Biochemist: The target is a DUF1127 domain-containing protein from Rhodobacterales: MTYANDIRSAAPASSASFGGLFKSLAERFARYKVYRETVLELSGLTDRDLADLGMSRASINAVAYEAAYGK

The starting binder is a nanobody, numbered sequentially along its chain: QVQLQESGGGLVQAGGSLRLSCAASGTILSDRLTGWYRQAPGKQREWVAGILRSGVTLYADFVKGRFTISRDNAKNTVFLQMNSLKPEDTAVYYCNRVPRIDEGEPDPWGKGTQVTVSS

Co-folded model of the target and the binder:
């Protein structure tokens, strides 16, 4: 993906908006960052504290996914 | 040294709203998961809502969109907006930070704020 950047330089279609592409990529990055940060933060809790929050260590990824992506 | 002060409780009729506040001194709420908890008479304290360091919010299943946790980092304060209150929401509400594995000791609990929902 990253090694083909000269093929993906500049908007090849004049009707396409760079702003729209950058907003879409930025939104995807923002959601992934939320997911990753949530996983890291919850992983730093004890098993007891996770249970008090109604979850287990096995459920951390699912909870983080829902927080980041709305499921 | 660490002090947590809950406020904003009171008596409200079912269907009403209250906004709770949790002001902290001696610690920074925004650098950890901070949660709201509640304890009704004769019951164990239970988690209600939490806000992560990142700002992500988490809620217990029984909240079902009725409560909203938020944070004002400049004021070192966390809030719980409680809407559509029901009599079963009657409890003393507390805030606290959730310790990390490597921190050891939890912060002391504050005195809490009483919420009473009449039918």
């Amino acid at each position: 993906m990253t090694y083909a950047n000269d093929i993906r330089s500049a908007a090849p279609a004049s009707s396409a908006s760079f702003g729209g592409l950058f907003k879409s990529l930025a939104e995807r990055f923002a959601r992934y960052k939320v997911y990753r940060e949530t996983v890291l933060e919850l992983s730093g809790l004890t098993d007891r504290d996770l249970a008090d929050l109604g979850m287990s260590r096995a459920s951390i990824n699912a909870v983080a996914y829902e927080a980041a992506y709305g499921k | 040294q660490v002090q947590l002060q809950e406020s904003g409780g009171g008596l409200v009729q079912a269907g009403g709203s209250l906004r709770l506040s949790c002001a902290a001194s001696g610690t920074i709420l925004s650098d950890r998961l901070t949660g709201w908890y509640r304890q009704a008479p004769g019951k164990q304290r239970e988690w209600v809502a939490g806000i992560l360091r990142s700002g992500v919010t988490l809620y217990a299943d029984f909240v079902k969109g009725r409560f909203t946790i938020s944070r004002d980092n400049a004021k070192n304060t966390v809030f719980l907006q409680m809407n559509s209150l029901k009599p079963e929401d009657t409890a003393v509400y507390y805030c606290n930070r959730v310790p990390r594995i490597d921190e050891g000791e939890p912060d002391p609990w504050g005195k809490g704020t009483q919420v009473t929902v009449s039918s």

Where do they meet?

Structural biologist: All structures and outcomes here are computed predictions, untested by experiment. The site is largely helical, with hydrophobic side chains beside acidic ones. The binder's CDR2 rests Leu52 against target Thr38 and Glu41, and Val56 against target Ala67. Binder Leu33, in CDR1, and Arg53 make backbone hydrogen bonds to target Glu41. Framework Trp47 meets target Leu53, while CDR3 covers target Gly44, Leu45, Thr46 and Asp49.

Biochemist: Is changing binder Val56 to Thr and Asp102 to Pro an upgrade or a downgrade?

Structural biologist: A predicted sideways move, so the start remains our incumbent, the best design so far. Thr56 trades packing against target Ala67 for glancing contact with Val34, Thr38 and Ala67. Binder Leu33 loses its hydrogen bond, and position 102 has no stable contact either way.

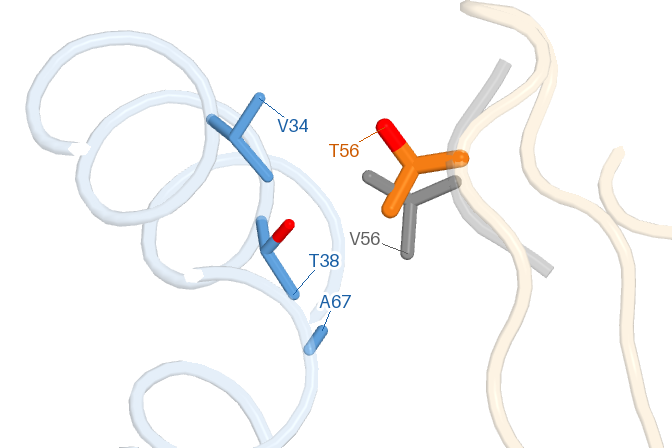
Val56 to Thr near target Val34, Thr38 and Ala67, with the old side chain gray, the new orange and target residues blue. Here and below, any dashes link polar atoms that lie close in one sampled model; some don't hold up in repeat predictions, and the text doesn't count them.

Biochemist: Imagine Val56 to Thr with Pro99 to Ser and Ile101 to Gly. How would affinity compare?

Structural biologist: Predicted affinity is higher, making this the incumbent. Thr56 rests against target Val34, while Ser99, like the proline, grazes target Leu45 and Asp49. Gly101 gives up isoleucine's packing and its backbone hydrogen bond to target Gly44. A more flexible CDR3 may compensate, but no single change can be credited.

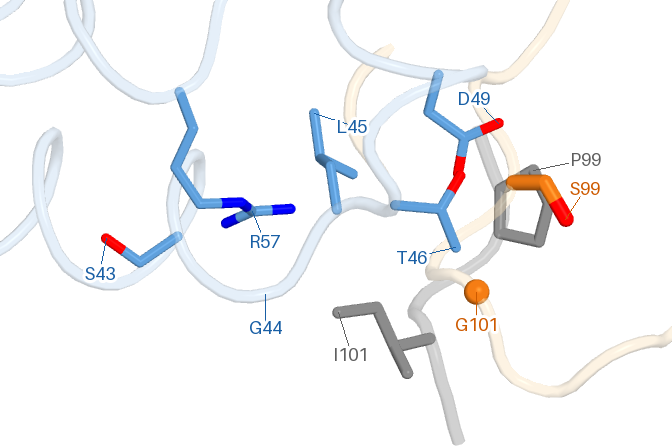
Ile101 to Gly and Pro99 to Ser, near target Gly44, Leu45, Thr46 and Asp49.

Biochemist: How does binding shift, if at all, with Leu58 to Ile and Asp102 to Pro?

Structural biologist: Upward in the prediction, and both changes carry forward. CDR2 position 58 switches from target Leu42 to Val63, while 102 still lacks a stable contact. Isoleucine's branching may suit that hydrophobic surface, or proline may shape CDR3 usefully.

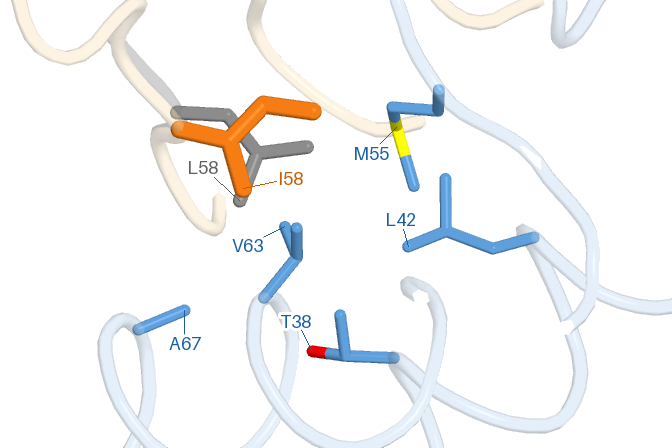
Leu58 to Ile, near target Leu42, Met55 and Val63.

Biochemist: Is reverting Thr56 to Val and Ser99 to Pro an upgrade or a downgrade?

Structural biologist: A large predicted downgrade. Val56 packs against target Val34, which the incumbent's threonine now only brushes, and Pro99 keeps a faint contact with target Asp49. Those contacts hardly explain the loss; proline may restrict CDR3 unfavorably.

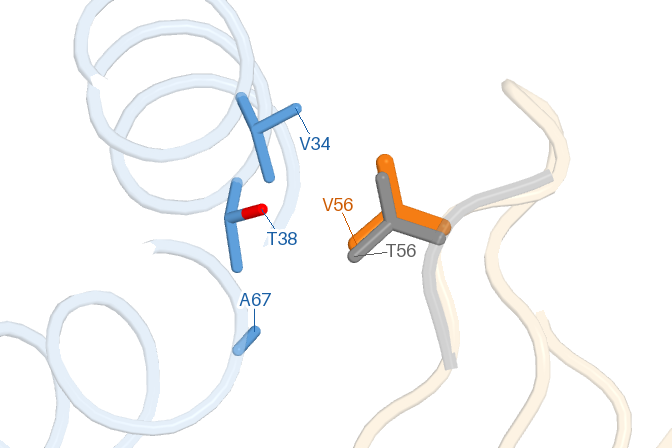
Thr56 to Val, near target Val34, Thr38 and Ala67.

Biochemist: Suppose we change Leu33 to Ile and Leu52 to Tyr. How would affinity compare?

Structural biologist: It is predicted to be much lower, with no reliable placement of the binder. In the incumbent, Leu33 skims target Glu41, Leu42, Leu45 and Leu53, while Leu52 lies against target Thr38 and Glu41. Altered branching or a bulky ring might spoil that fit.

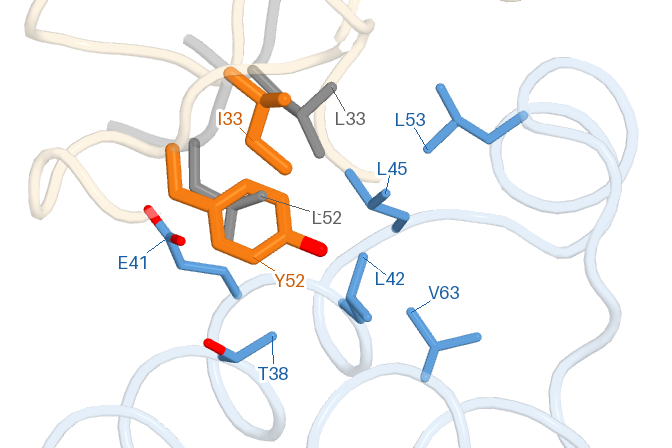
Leu52 to Tyr and Leu33 to Ile, near target Thr38, Glu41 and Leu42.

Biochemist: How does binding respond to Leu33 to Phe, Leu52 to Thr and Ser99 to Arg?

Structural biologist: Modelled binding falls sharply. Phe33 presses against target Leu42, Leu45 and Leu53, and binder Ile58 also reaches Leu42. However, Thr52 loses packing with target Thr38, and Arg99 remains peripheral. Added hydrophobic contact does not guarantee a better design.

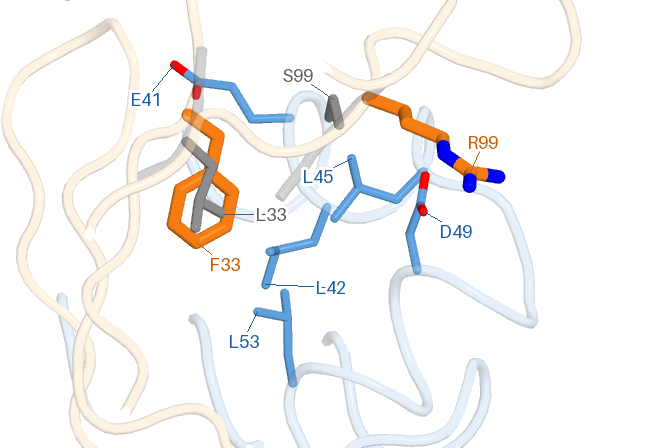
Leu33 to Phe and Ser99 to Arg, near target Leu42, Leu45, Asp49 and Leu53.

Biochemist: Is Ser54 to Met alone a step up or down?

Structural biologist: A predicted step down. This CDR2 serine grazes target Glu41, whereas methionine lies against target Glu37, and binder Arg53 gains a salt bridge to Glu41. These gains leave the result unexplained, though a greasy side chain may suit the acidic surroundings poorly.

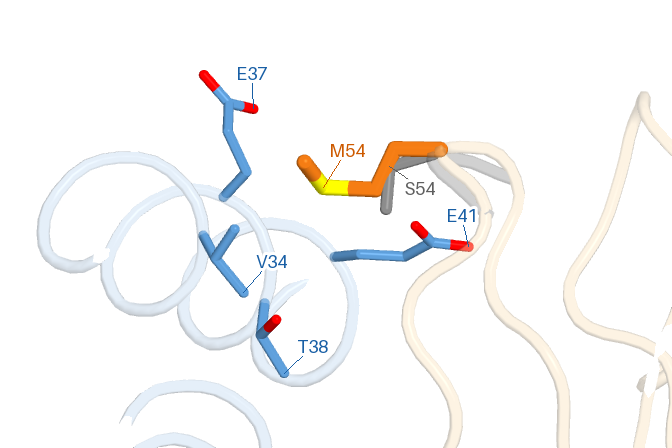
Ser54 to Met, near target Glu37 and Glu41.

Biochemist: Picture Arg53 to Lys, Ile58 to Pro and Arg100 to Phe. Where would affinity stand?

Structural biologist: Far lower by prediction, with no dependable bound structure. The original residues respectively hold target Glu41, meet Val63 and brush Asp49. Proline could distort the binder's strand at 58, but the three effects cannot be separated.

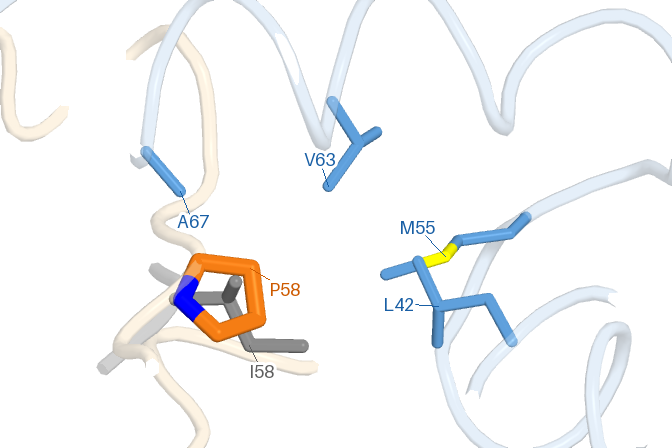
Ile58 to Pro, near target Leu42, Met55, Val63 and Ala67.

Biochemist: Does binding shift with Leu52 to Asn, Ser54 to Asn and Val98 to Ser?

Structural biologist: It shifts steeply downward in the prediction, and the binder's placement becomes uncertain. Polar residues replace both Leu52, against target Thr38 and Glu41, and Val98, against target Asp49. Even beside charged residues, nonpolar packing may matter.

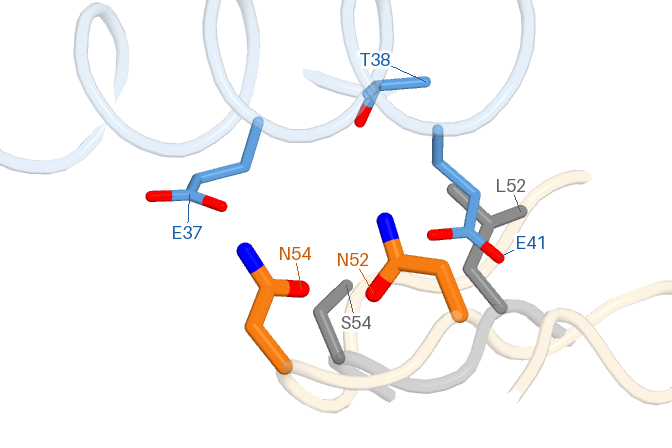
Leu52 to Asn and Ser54 to Asn, near target Glu37, Thr38 and Glu41.

Biochemist: Upgrade or downgrade for Arg53 to Asn with Thr57 to Leu?

Structural biologist: A large computed downgrade. Asn53 loses arginine's packing and backbone hydrogen bond with target Glu41, although binder Ser54 picks up hydrogen bonds there. Position 57 only brushes target Ala67 either way. Losing a long, positive side chain beside glutamate is a plausible cost.

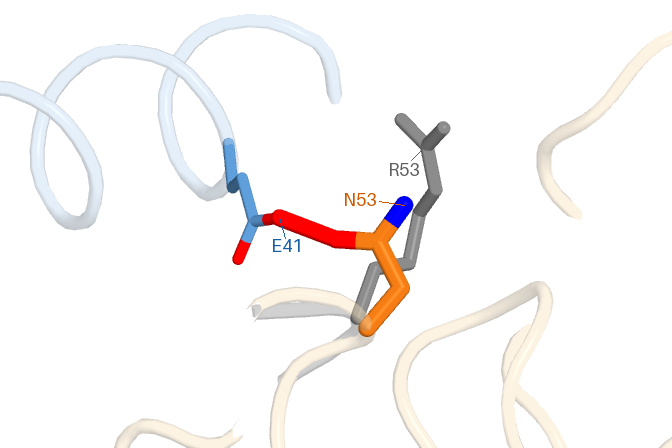
Arg53 to Asn, near target Glu41.

Biochemist: Imagine Arg53 to Tyr with Ser54 to Leu. How would affinity compare?

Structural biologist: Expected affinity is much lower. Tyr53 preserves the packing and backbone bond with target Glu41; Leu54 adds its own backbone bond there and leans on target Glu37. The contacts offer no explanation, but this acidic patch may prefer the charge and polarity removed.

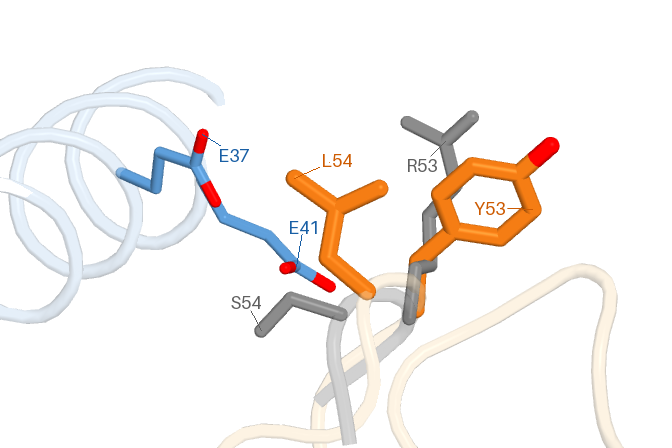
Arg53 to Tyr and Ser54 to Leu, near target Glu37 and Glu41.

Biochemist: Which way, if any, does binding move with Leu52 to Ala, Ile58 to Phe and Ser99 to Gly?

Structural biologist: Predicted binding drops heavily, leaving no trustworthy arrangement to inspect. Alanine might leave a gap by target Thr38, phenylalanine might crowd target Val63, and glycine might loosen CDR3.

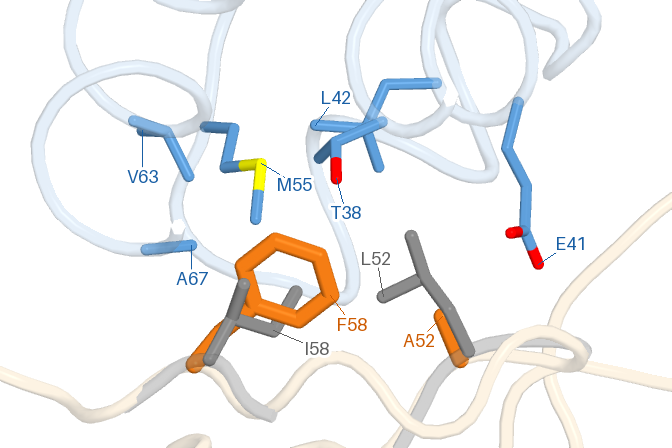
Ile58 to Phe and Leu52 to Ala, near target Thr38, Glu41 and Val63.

Biochemist: Is Leu33 to Thr by itself an upgrade or a downgrade?

Structural biologist: A major predicted downgrade. Thr33 packs against target Leu53, but binder Arg53 loses its packing with target Glu41. Leucine's light contacts therefore seem to understate its role: its longer, nonpolar side chain may support neighboring interactions.

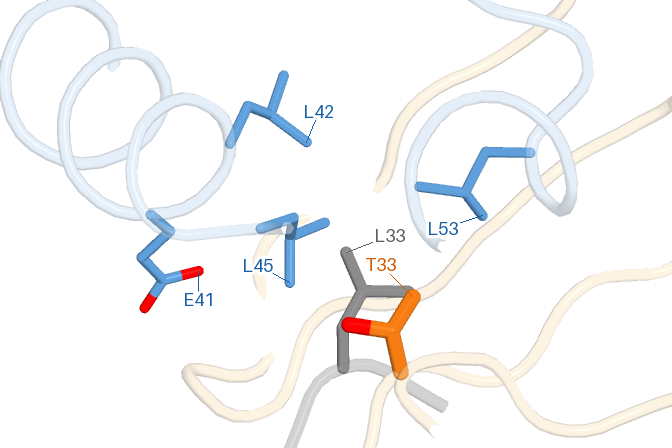
Leu33 to Thr, near target Glu41, Leu42, Leu45 and Leu53.

Biochemist: If the only difference is Leu33 to His, how does affinity compare?

Structural biologist: Computed affinity is far lower. His33 settles against target Glu41 and Leu45, and CDR2's contacts rearrange. Binder Leu52 trades target Thr38 for Leu42, while Arg53 stops packing against Glu41 and Ser54 hydrogen-bonds to it. A polar ring may fit poorly beside the target's leucines.

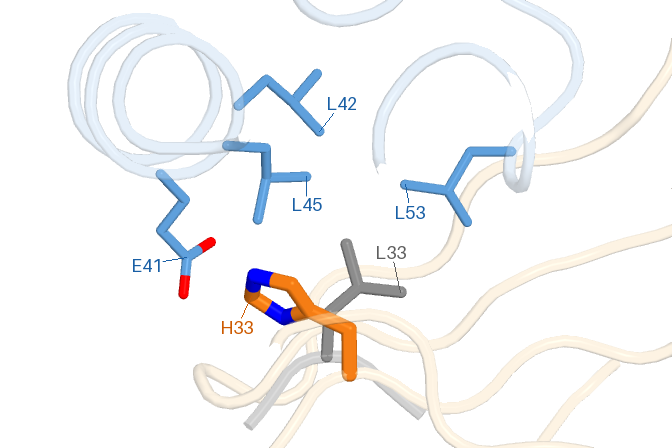
Leu33 to His, near target Glu41, Leu42, Leu45 and Leu53.

Biochemist: How does binding shift with Val98 to Met and Ser99 to Trp?

Structural biologist: Strongly downward, the prediction says. Met98 extends beyond target Asp49 to Leu45, Asp52 and Leu53, while Trp99 makes only the glancing contacts serine does. The wider contact does not explain the loss; perhaps CDR3 accommodates the bulk badly.

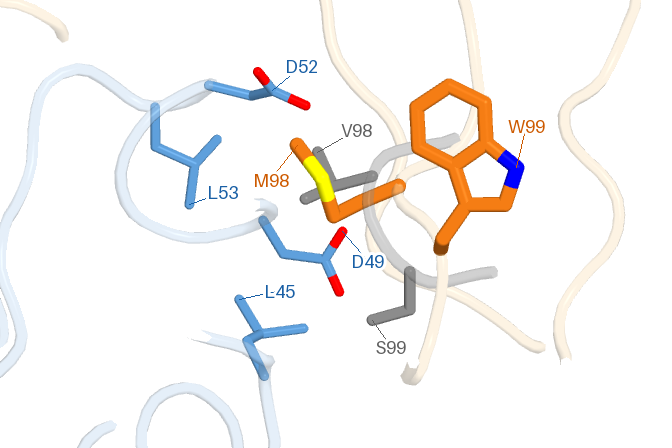
Val98 to Met and Ser99 to Trp, near target Leu45, Asp49, Asp52 and Leu53.

Biochemist: Is Thr56 to Phe with Arg100 to Gln a step up or down?

Structural biologist: A big predicted step down, and the binder repositions. Phe56 lies against target Glu66 and Ala67, and position 100 drifts from target Asp49 toward Glu41 and Gly44. Binder Leu33 and Trp47 gain contacts, but Ile58 loses target Val63. The ring may push CDR2 out of place.

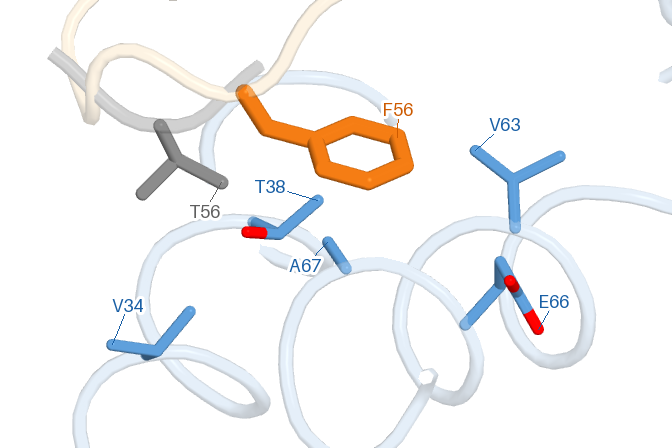
Thr56 to Phe, near target Val63, Glu66 and Ala67.

Biochemist: Consider a variant with Leu33 to His, Arg53 to Lys and Ser99 to Arg. How would affinity compare?

Structural biologist: Modelled affinity is much lower. His33 again meets target Glu41 and Leu45, and binder Leu52 again loses target Thr38. Lys53 keeps only the backbone bond to Glu41, and Arg99 approaches target Arg48, risking repulsion. Framework Tyr37 and Trp47 gain contacts, but His33 alone already brings a large loss.

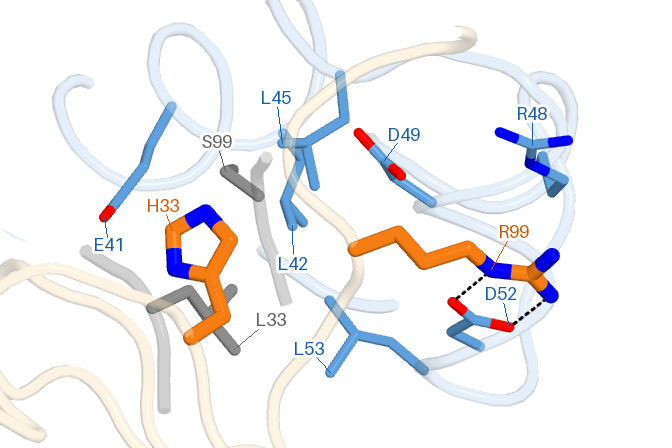
Leu33 to His and Ser99 to Arg, near target Glu41, Leu45 and Arg48.

Biochemist: Does binding shift with Arg100 to Gly?

Structural biologist: It shifts upward in the prediction, giving a new incumbent. Either residue only grazes target Asp49, but binder Ser99 gains a backbone hydrogen bond to it, and Arg53 gains a salt bridge with target Glu41. Glycine may let the loop settle so that other residues engage better.

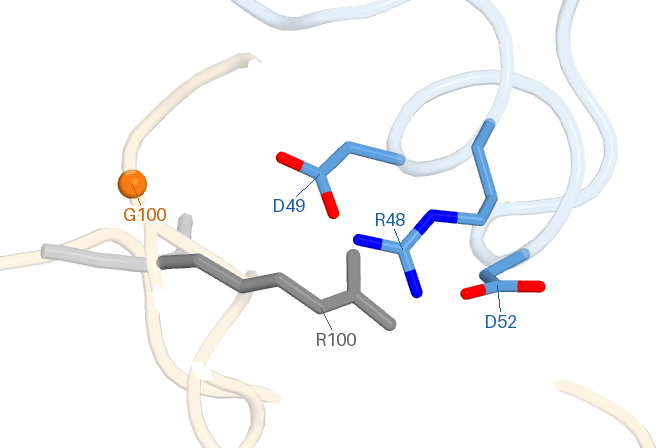
Arg100 to Gly, near target Arg48, Asp49 and Asp52.

Biochemist: Is Glu103 to Asp an upgrade or a downgrade?

Structural biologist: Neither; predicted binding is about the same, so the incumbent stays. Neither CDR3 residue holds a lasting target contact, and the charge is unchanged.

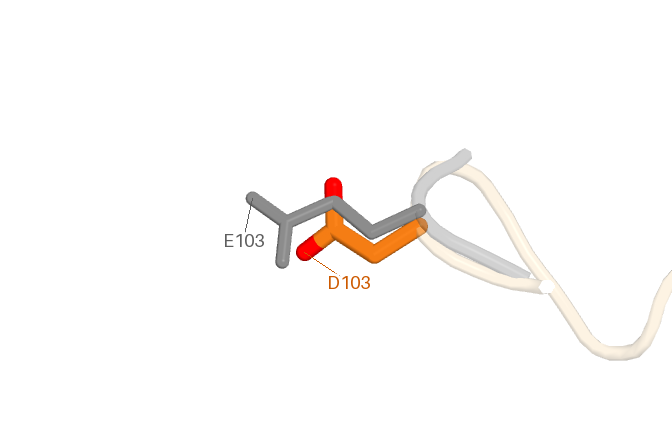
Glu103 to Asp, with no target residue close enough to draw.

Biochemist: Which design is best overall?

Structural biologist: The one carrying Val56 to Thr, Leu58 to Ile, Pro99 to Ser, Arg100 to Gly, Ile101 to Gly and Asp102 to Pro. Its predicted binding is far better than the start's, with moderate confidence in the interface. Its sequence is: QVQLQESGGGLVQAGGSLRLSCAASGTILSDRLTGWYRQAPGKQREWVAGILRSGTTIYADFVKGRFTISRDNAKNTVFLQMNSLKPEDTAVYYCNRVSGGPEGEPDPWGKGTQVTVSS

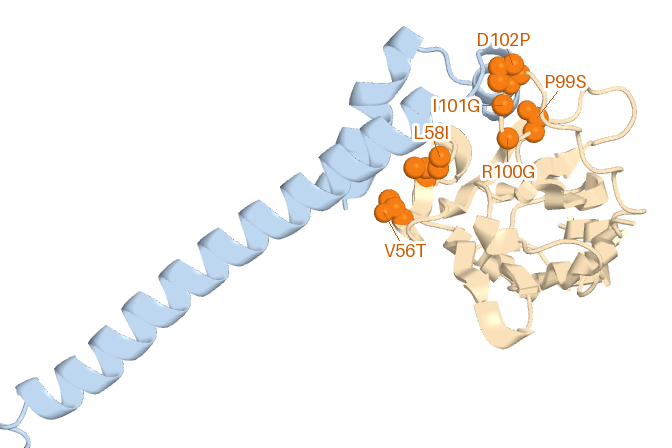
The final complex, with the target pale blue, the binder pale orange and side chains differing from the start as orange spheres.

Biochemist: What does this target want from a binder?

Structural biologist: The predictions favor moderately sized aliphatic side chains: Leu33 against target Leu53, alongside framework Trp47; Leu52 against target Thr38 and Glu41; Ile58 against target Val63; and Val98 against target Asp49 and Leu53. They also favor partners for the acids, with binder Arg53 forming a salt bridge to Glu41 and Ser99 hydrogen-bonding to Asp49. The preferred CDR3 continues through glycines at 100 and 101 to Pro102, which now rests on target Thr46.

Single changes argue against threonine or histidine at binder position 33 and methionine at 54. Combined changes suggest, less directly, keeping Leu52 and Arg53 and avoiding bulk at 56, 58, 98 and 99. Overall, the predictions favor preserving this compact fit and giving CDR3 room to settle over adding contacts with larger side chains.